# Nanobody side chains at the surface of a mycobacterial three-helix bundle

The target was a three-helix bundle dimerization domain-containing protein from an unclassified Mycobacterium.

Target sequence, possibly a single domain: MVVGVEIRSSEWTAIKQVVDRLKESFPAIAPDTVTLTVHHNHARYDGRRIRDFVPLLVERDARNELSRLQS

Starting nanobody, numbered sequentially along the chain: QVQLVESGGGSVQAGGSLRLSCAASGYTEDSNIMGWFRQAPGKEREGVAALGGDQPSIYYADSVKGRFTVSLDNAKNTVYLQMNSLKPEDTALYYCAALEDVNDDDGVKTIYFYWGQGTQVTVSA

Computed backbone of the complex, before any changes:
Amino acid sequence: MVVGVEIRSSEWTAIKQVVDRLKESFPAIAPDTVTLTVHHNHARYDGRRIRDFVPLLVERDARNELSRLQS
Amino acid sequence: QVQLVESGGGSVQAGGSLRLSCAASGYTEDSNIMGWFRQAPGKEREGVAALGGDQPSIYYADSVKGRFTVSLDNAKNTVYLQMNSLKPEDTALYYCAALEDVNDDDGVKTIYFYWGQGTQVTVSA
């Protein structure tokens, strides 16, 4: 892995895992809606320099949003 | 002012275990995400593990999954990192971090970090 390439493949892998976990947590919500919710929240962190915990933040935000859709 | 104090670092042989602690003081309402970064000589600082939220979401770097466990004692605002099956490549200065994220008006998040001074972990072959 070259320095500065990224954040890219491991972060995307983690985001895919977030989507998969949230689909399991919210089976009554359409899977495409879960996916879009995760990616929308992921985009809110574009441009941040320190990205190591971005998937944790995205999962927290998306879970909160999906929970509001069920209530 | 938020202060973070790490402890528990040291030297061990490969295969050994260490437990790091980080106590937070100077409490704020928004300091509910805590975790660990590390920096080895000549390398960039990398996130190791973190937790936060109501059912805490937990993050681990791929290189430590299955070996490290992060946990939080809410009553003491203390985060722990249990490090098992240590390898020489885990040698680094380990920093506790607390994170605040703030929404701005256009939907973008800004992340603020509070850092401890670091505790050294050295793993010999």

All structures and binding effects described here were predicted by computation, and none was measured.

## The hydrophobic patch

In round 1, the Ile33→Val/Leu99→Ala variant of the binder lost predicted affinity. In the starting design, Ile33 of CDR1 had rested against the target's Leu56 and Leu57, and Leu99 of CDR3 against its Phe53.

The variant could not be placed on the target with confidence, so its contacts were unknown. Both changes shortened hydrophobic side chains and may have left the patch poorly covered, but their effects could not be separated. The starting design remained the parent sequence, the best so far and the basis for the next round.

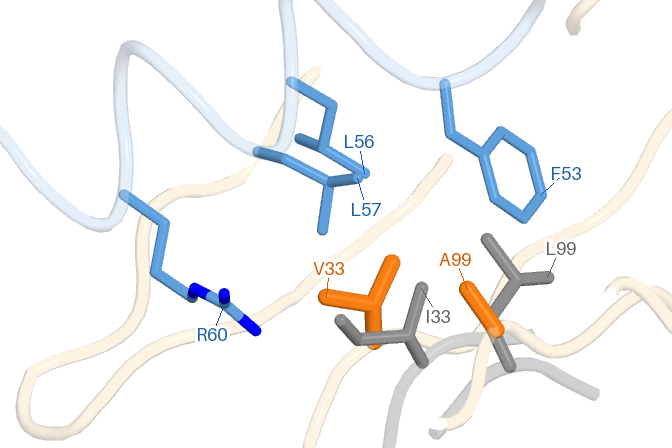
Ile33→Val/Leu99→Ala with target Phe53, Leu56, Leu57 and Arg60, showing old side chains in gray, new ones in orange and target residues in blue. Only one of the repeated predictions is pictured each time, with dashes for its possible hydrogen bonds; a bond that most other predictions lack is treated as absent in the text.

## CDR3 and the charged face

With Thr110→Val in round 2, the modelled affinity of the binder for the target stayed where it was. Threonine at this CDR3 position only grazed the target's Arg48, as did the similarly shaped valine, which suggested that the hydroxyl mattered little. Elsewhere, a backbone hydrogen bond appeared between binder Ser31 and target Arg60. The change was not kept.

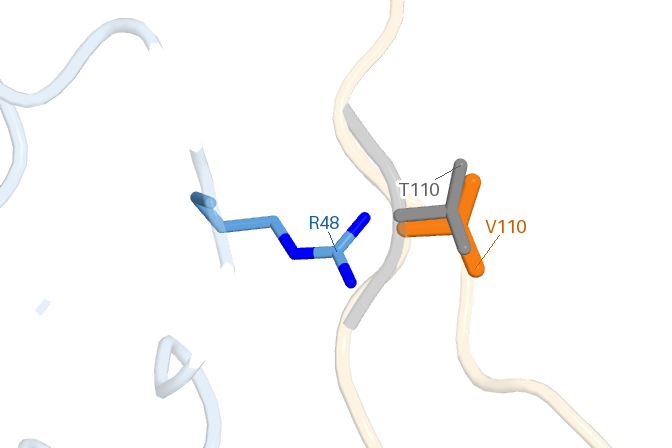
Thr110→Val beside target Arg48.

Round 3 checked Lys109→Arg in silico, and it looked like a downgrade. Lys109 of CDR3 had formed a salt bridge with the target's Asp61 and lain against Arg44 and Tyr45, despite the nearby positive charges of Arg44 and Arg60. Its backbone had hydrogen-bonded to the target at Arg48 and at the backbone of Arg44.

No reliable binding arrangement emerged for the variant, and lysine stayed. Arginine preserved the charge, so its broader guanidinium group may have fitted badly in a site already flanked by arginines.

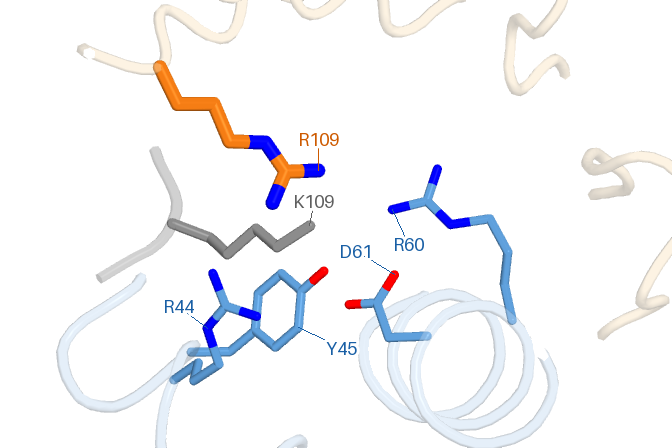
Lys109→Arg, laid onto the earlier design's pose, with target Arg44, Tyr45, Arg60 and Asp61.

The Asp101→Ser variant of round 4 gained predicted affinity. Asp101 of CDR3 had made a salt bridge with the target's Arg60, but it also sat near the target's negatively charged Asp61. Serine hydrogen-bonded to target Arg60 and Tyr45 and nestled against the tyrosine.

A small neutral hydroxyl probably relieved the repulsion while still supplying a polar partner, a reminder that the worth of a salt bridge depends on the charges around it. Ser101 entered the parent sequence.

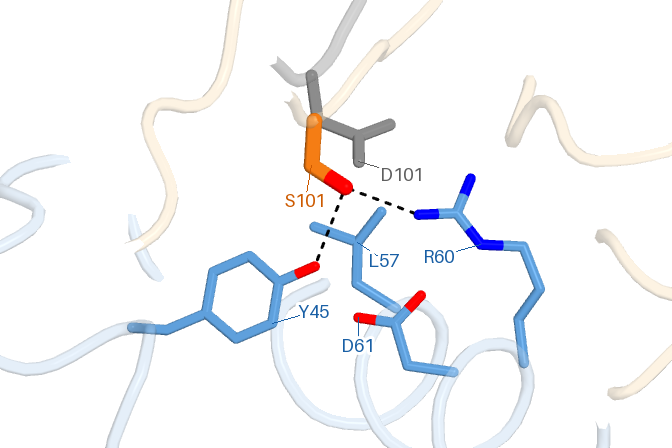
Asp101→Ser with target Tyr45, Leu57, Arg60 and Asp61.

## Around the target's Glu59 and Arg44

With Ser57→Leu in round 5, the computed affinity held about level. Ser57 of CDR2 had hydrogen-bonded to the target's Glu59, whereas leucine lay across target Leu56, Glu59 and Arg60. Long charged side chains have carbon stems that can support a nonpolar neighbor, and this packing may have roughly repaid the lost hydrogen bond. The parent sequence kept serine.

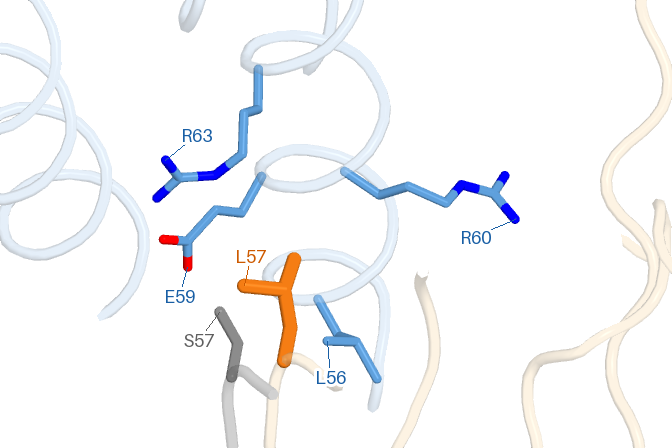
Ser57→Leu with target Leu56, Glu59, Arg60 and Arg63.

Modelled in round 6, Val108→Gly looked like an upgrade. This CDR3 residue made only glancing contact with the target's Arg44 before and after, so the contacts did not explain the gain. Glycine allows backbone angles that the branched valine disfavors, and it may have let the loop settle more easily. Gly108 was carried forward alongside Ser101.

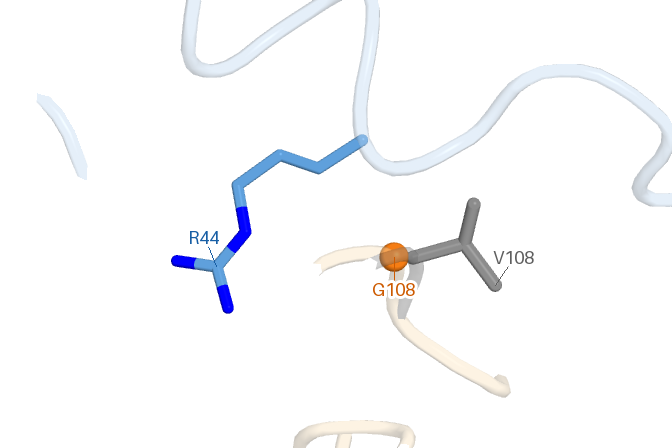
Val108→Gly beside target Arg44.

In round 7, the Ser57→Thr/Lys109→Ser variant was predicted to lose affinity. In CDR2, threonine preserved the hydrogen bond to target Glu59 and added packing against Leu56 and Glu59. Nearby, binder Gln55 gained contact with target Arg60 and a hydrogen bond to Arg63.

In CDR3, Ser109 kept the backbone pairing with target Arg44 and still touched Arg44 and Tyr45, but the salt bridge to Asp61 was gone. That loss was a plausible cause, although the paired changes left it unproven. Neither was kept.

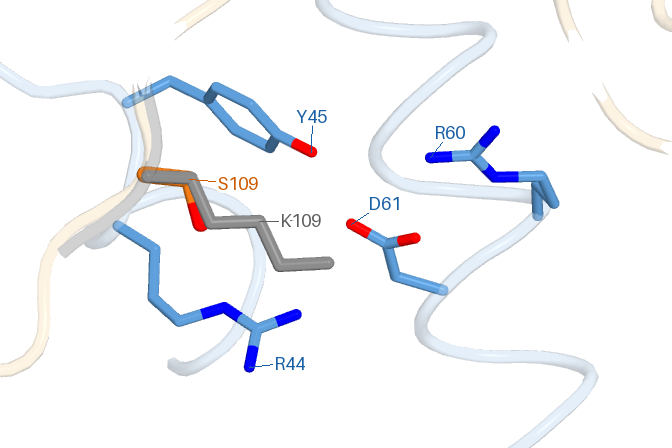
Lys109→Ser with target Arg44, Tyr45, Arg60 and Asp61.

With Asn103→Asp in round 8, the expected affinity was essentially unchanged. Asn103 of CDR3 had hydrogen-bonded to the target's Arg44. Aspartate, despite its complementary charge, formed no salt bridge and hardly reached that arginine. Meanwhile, the backbone of binder Lys109 regained a hydrogen bond to target Arg48, possibly offsetting the loss. Asparagine was retained.

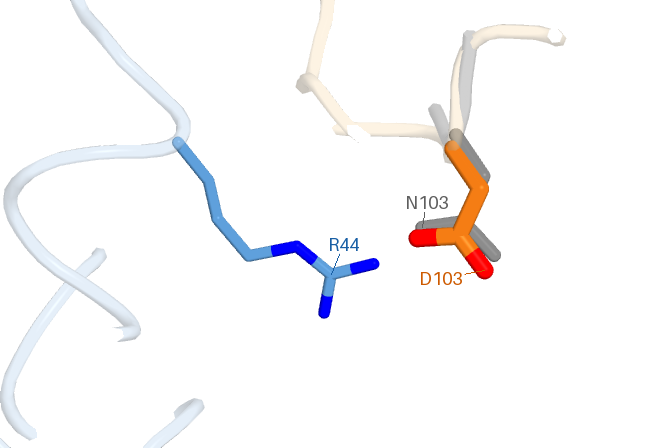
Asn103→Asp beside target Arg44.

## CDR3 along the target from Arg44 to Ile50

Round 9 put Thr110→Trp/Phe113→Tyr through the calculation, and the pair looked like a step down. Both positions lay in CDR3. Tryptophan leaned on the target's Arg48, which threonine had only brushed, while tyrosine kept phenylalanine's contact with target Ile50 and added a hydrogen bond to its backbone.

These richer contacts did not account for the decline. The bulky indole, or the cost of taking a hydroxyl out of water, might have outweighed them. Both changes were dropped.

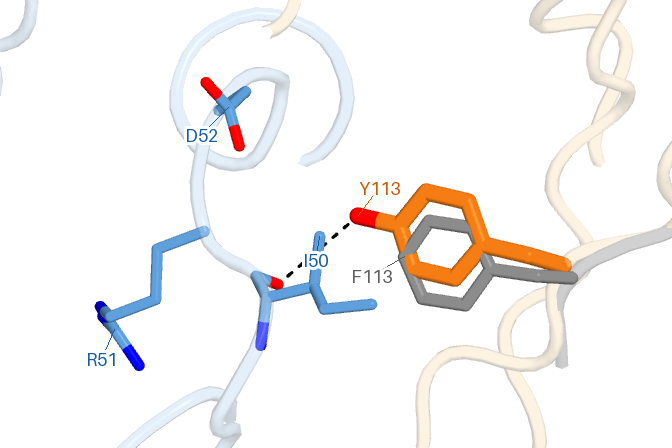
Phe113→Tyr with target Ile50, Arg51 and Asp52.

The Gly107→Ala variant of round 10 lost a great deal of predicted affinity. The backbone of this CDR3 residue hydrogen-bonded to the target's Arg44 in both versions, so the contacts offered no explanation. The loop may have needed a conformation or a tight space that could not accommodate even a methyl group. Glycine stayed in the parent sequence.

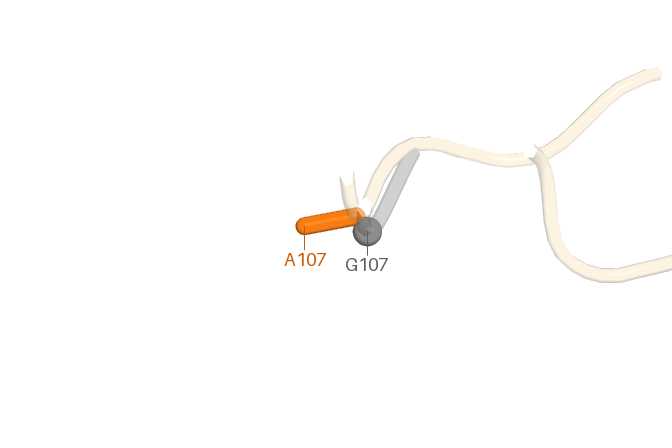
Gly107→Ala, with no target residue close enough to be drawn.

With Gly53→Ala/Ile111→Ala in round 11, the modelled affinity fell steeply. Gly53 of CDR2 had skimmed the target's Arg60, and alanine there found no lasting contact. Ile111 of CDR3 had been seated against target Tyr45, Arg48 and Leu57, whereas its replacement scarcely reached Tyr45, Ile50 and Leu57.

Elsewhere, binder Phe37 lost contact with target Ile50, binder Leu99 picked up target Leu57, and binder Asp104 and Asp106 formed salt bridges with target Arg48. The new contacts apparently could not replace the isoleucine's packing, although the change at position 53 may also have hurt. The pair was discarded.

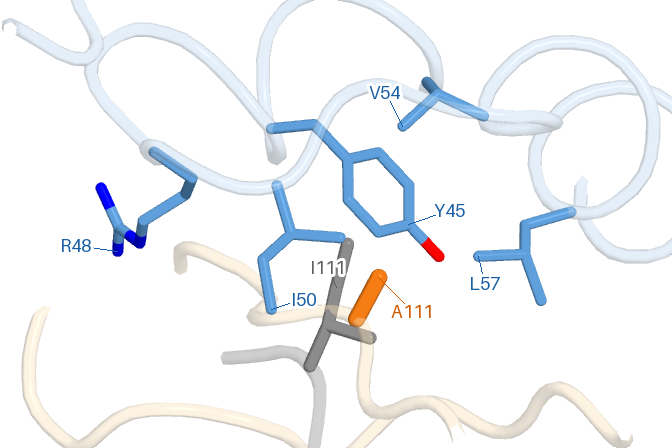
Ile111→Ala with target Tyr45, Arg48, Ile50, Val54 and Leu57.

## CDR2 and CDR1 along the target from Phe53 to Asn64

Examined in silico in round 12, Gly52→Thr/Ser57→Leu looked like an improvement. Gly52 of CDR2 had lacked a stable partner, but threonine reached the target's Leu56 and Arg60. Leucine again traded the serine's hydrogen bond for packing across target Leu56, Glu59 and Arg60.

Ser57→Leu alone had been neutral in an earlier parent sequence, so the gain probably came from Thr52 or from the two side chains covering this stretch of helix together. Both were carried forward.

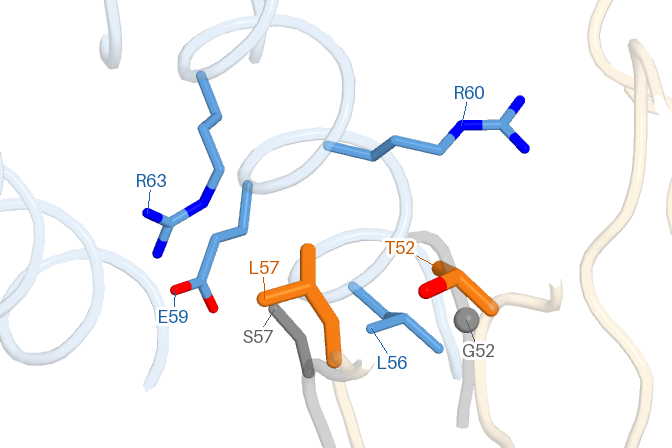
Gly52→Thr/Ser57→Leu with target Leu56, Glu59, Arg60 and Arg63.

In round 13, the Ala50→Phe variant suffered a large loss of predicted affinity. Ala50 of CDR2 had sat against the target's Phe53, a ring also contacted by binder Phe37, Tyr59 and Leu99. The variant yielded no trustworthy model of the complex. Alanine's small size likely left room for the target's ring, and a phenyl group would have competed for that space. Alanine was kept.

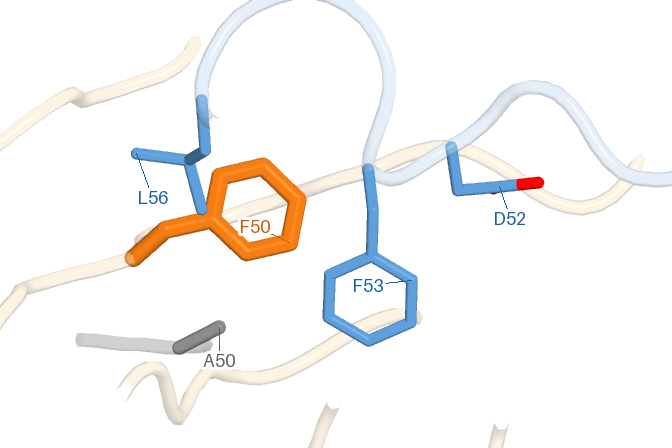
Ala50→Phe with target Asp52, Phe53 and Leu56.

With Gln55→Asp in round 14, the computed affinity remained about the same. Gln55 of CDR2 had hydrogen-bonded to the target's Asn64, while the shorter aspartate made no persistent contact. That bond seemed to contribute little, as is common where water can take a partner's place. The change was not adopted.

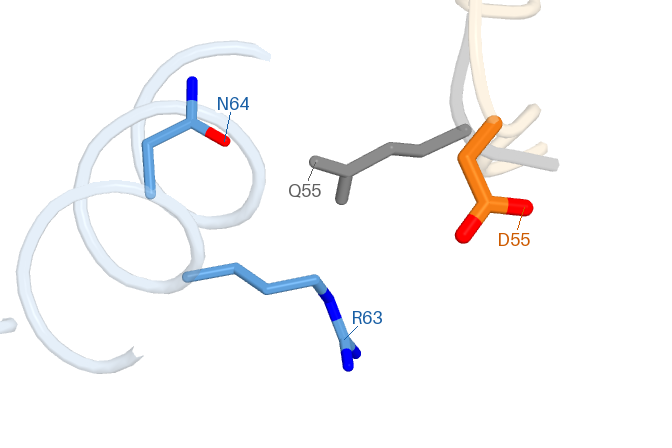
Gln55→Asp with target Arg63 and Asn64.

Round 15 modelled Asn32→Pro, which looked like a downgrade. Asn32 of CDR1 had only a marginal contact with the target's Arg60, and proline had no steady one. So small a difference hardly explained the result. Proline restricts the backbone and removes its amide hydrogen, which may have disturbed the loop. The parent sequence was left as it was.

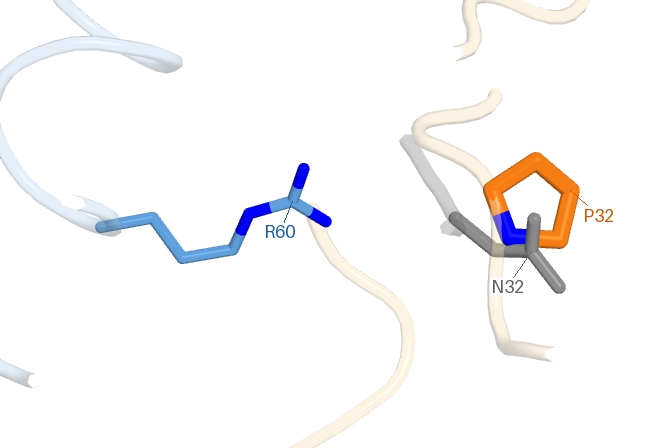
Asn32→Pro beside target Arg60.

The Ile33→Val/Ile58→Phe variant of round 16 gained predicted affinity. In CDR1, valine kept contact with the target's Leu56 but gave up its Leu57. In CDR2, position 58 merely grazed target Leu56 with either side chain. Farther away, the binder's framework residue Glu44 gained a salt bridge with target Arg8, and its Lys109 recovered the backbone hydrogen bond to target Arg48.

The local contacts did not explain the gain, which may have reflected a small shift in how the binder sat. Neither change could be credited alone, and both were kept. Valine's presence here also hinted that Leu99→Ala, alone or in combination, had been the trouble in round 1.

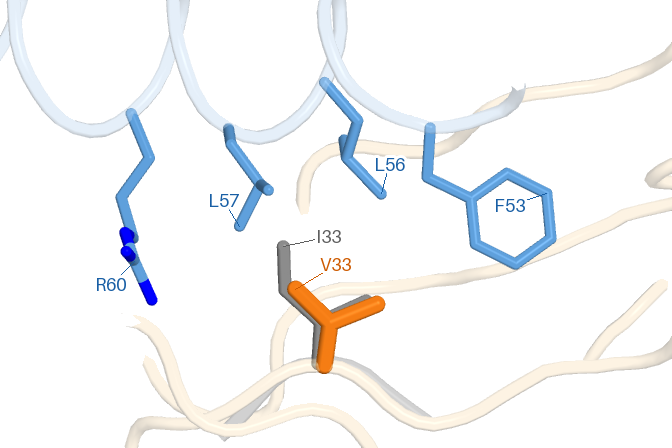
Ile33→Val with target Phe53, Leu56, Leu57 and Arg60.

## The whole interface

The best design carried Ile33→Val/Gly52→Thr/Ser57→Leu/Ile58→Phe/Asp101→Ser/Val108→Gly. It was predicted to bind far better than the starting nanobody, and its interface was modelled with moderate confidence.

Final sequence: QVQLVESGGGSVQAGGSLRLSCAASGYTEDSNVMGWFRQAPGKEREGVAALTGDQPLFYYADSVKGRFTVSLDNAKNTVYLQMNSLKPEDTALYYCAALESVNDDDGGKTIYFYWGQGTQVTVSA

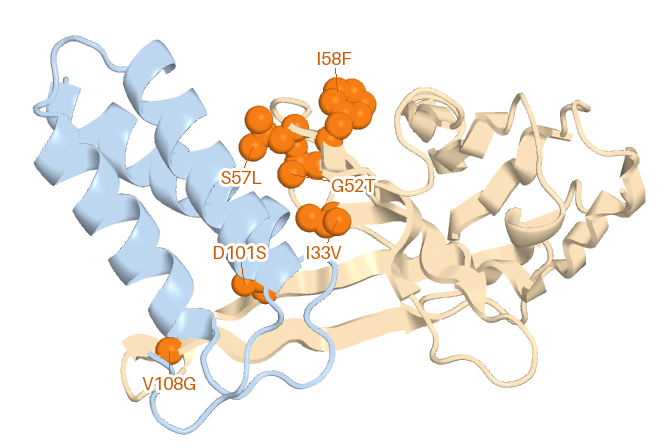
The final complex, with the target in pale blue, the binder in pale orange and side chains that differ from the start as orange spheres.

The predictions favored a binder that surrounded the target's Phe53 with the large side chains of Phe37, Tyr59 and Leu99 while keeping position 50 small. Binder Ile111 supplied hydrophobic bulk against target Tyr45, Arg48 and Leu57, and binder Phe113 covered target Ile50. Along the target's helix from Leu56 to Arg60, the binder's Thr52 and Leu57 were favored as a pair.

On the charged face, the models preferred a small neutral hydrogen-bonding residue at binder position 101 and a lysine at 109 that could reach target Asp61. They also preferred glycines at binder positions 107 and 108, where CDR3 ran past target Arg44.

The predictions argued against a bulky ring at binder position 50, proline at 32, alanine at 107 and arginine at 109. Less certainly, because those changes came in pairs, they disfavored shortening Leu99, Lys109 or Ile111, and enlarging positions 110 and 113 together. Added contacts alone were no assurance of better predicted binding.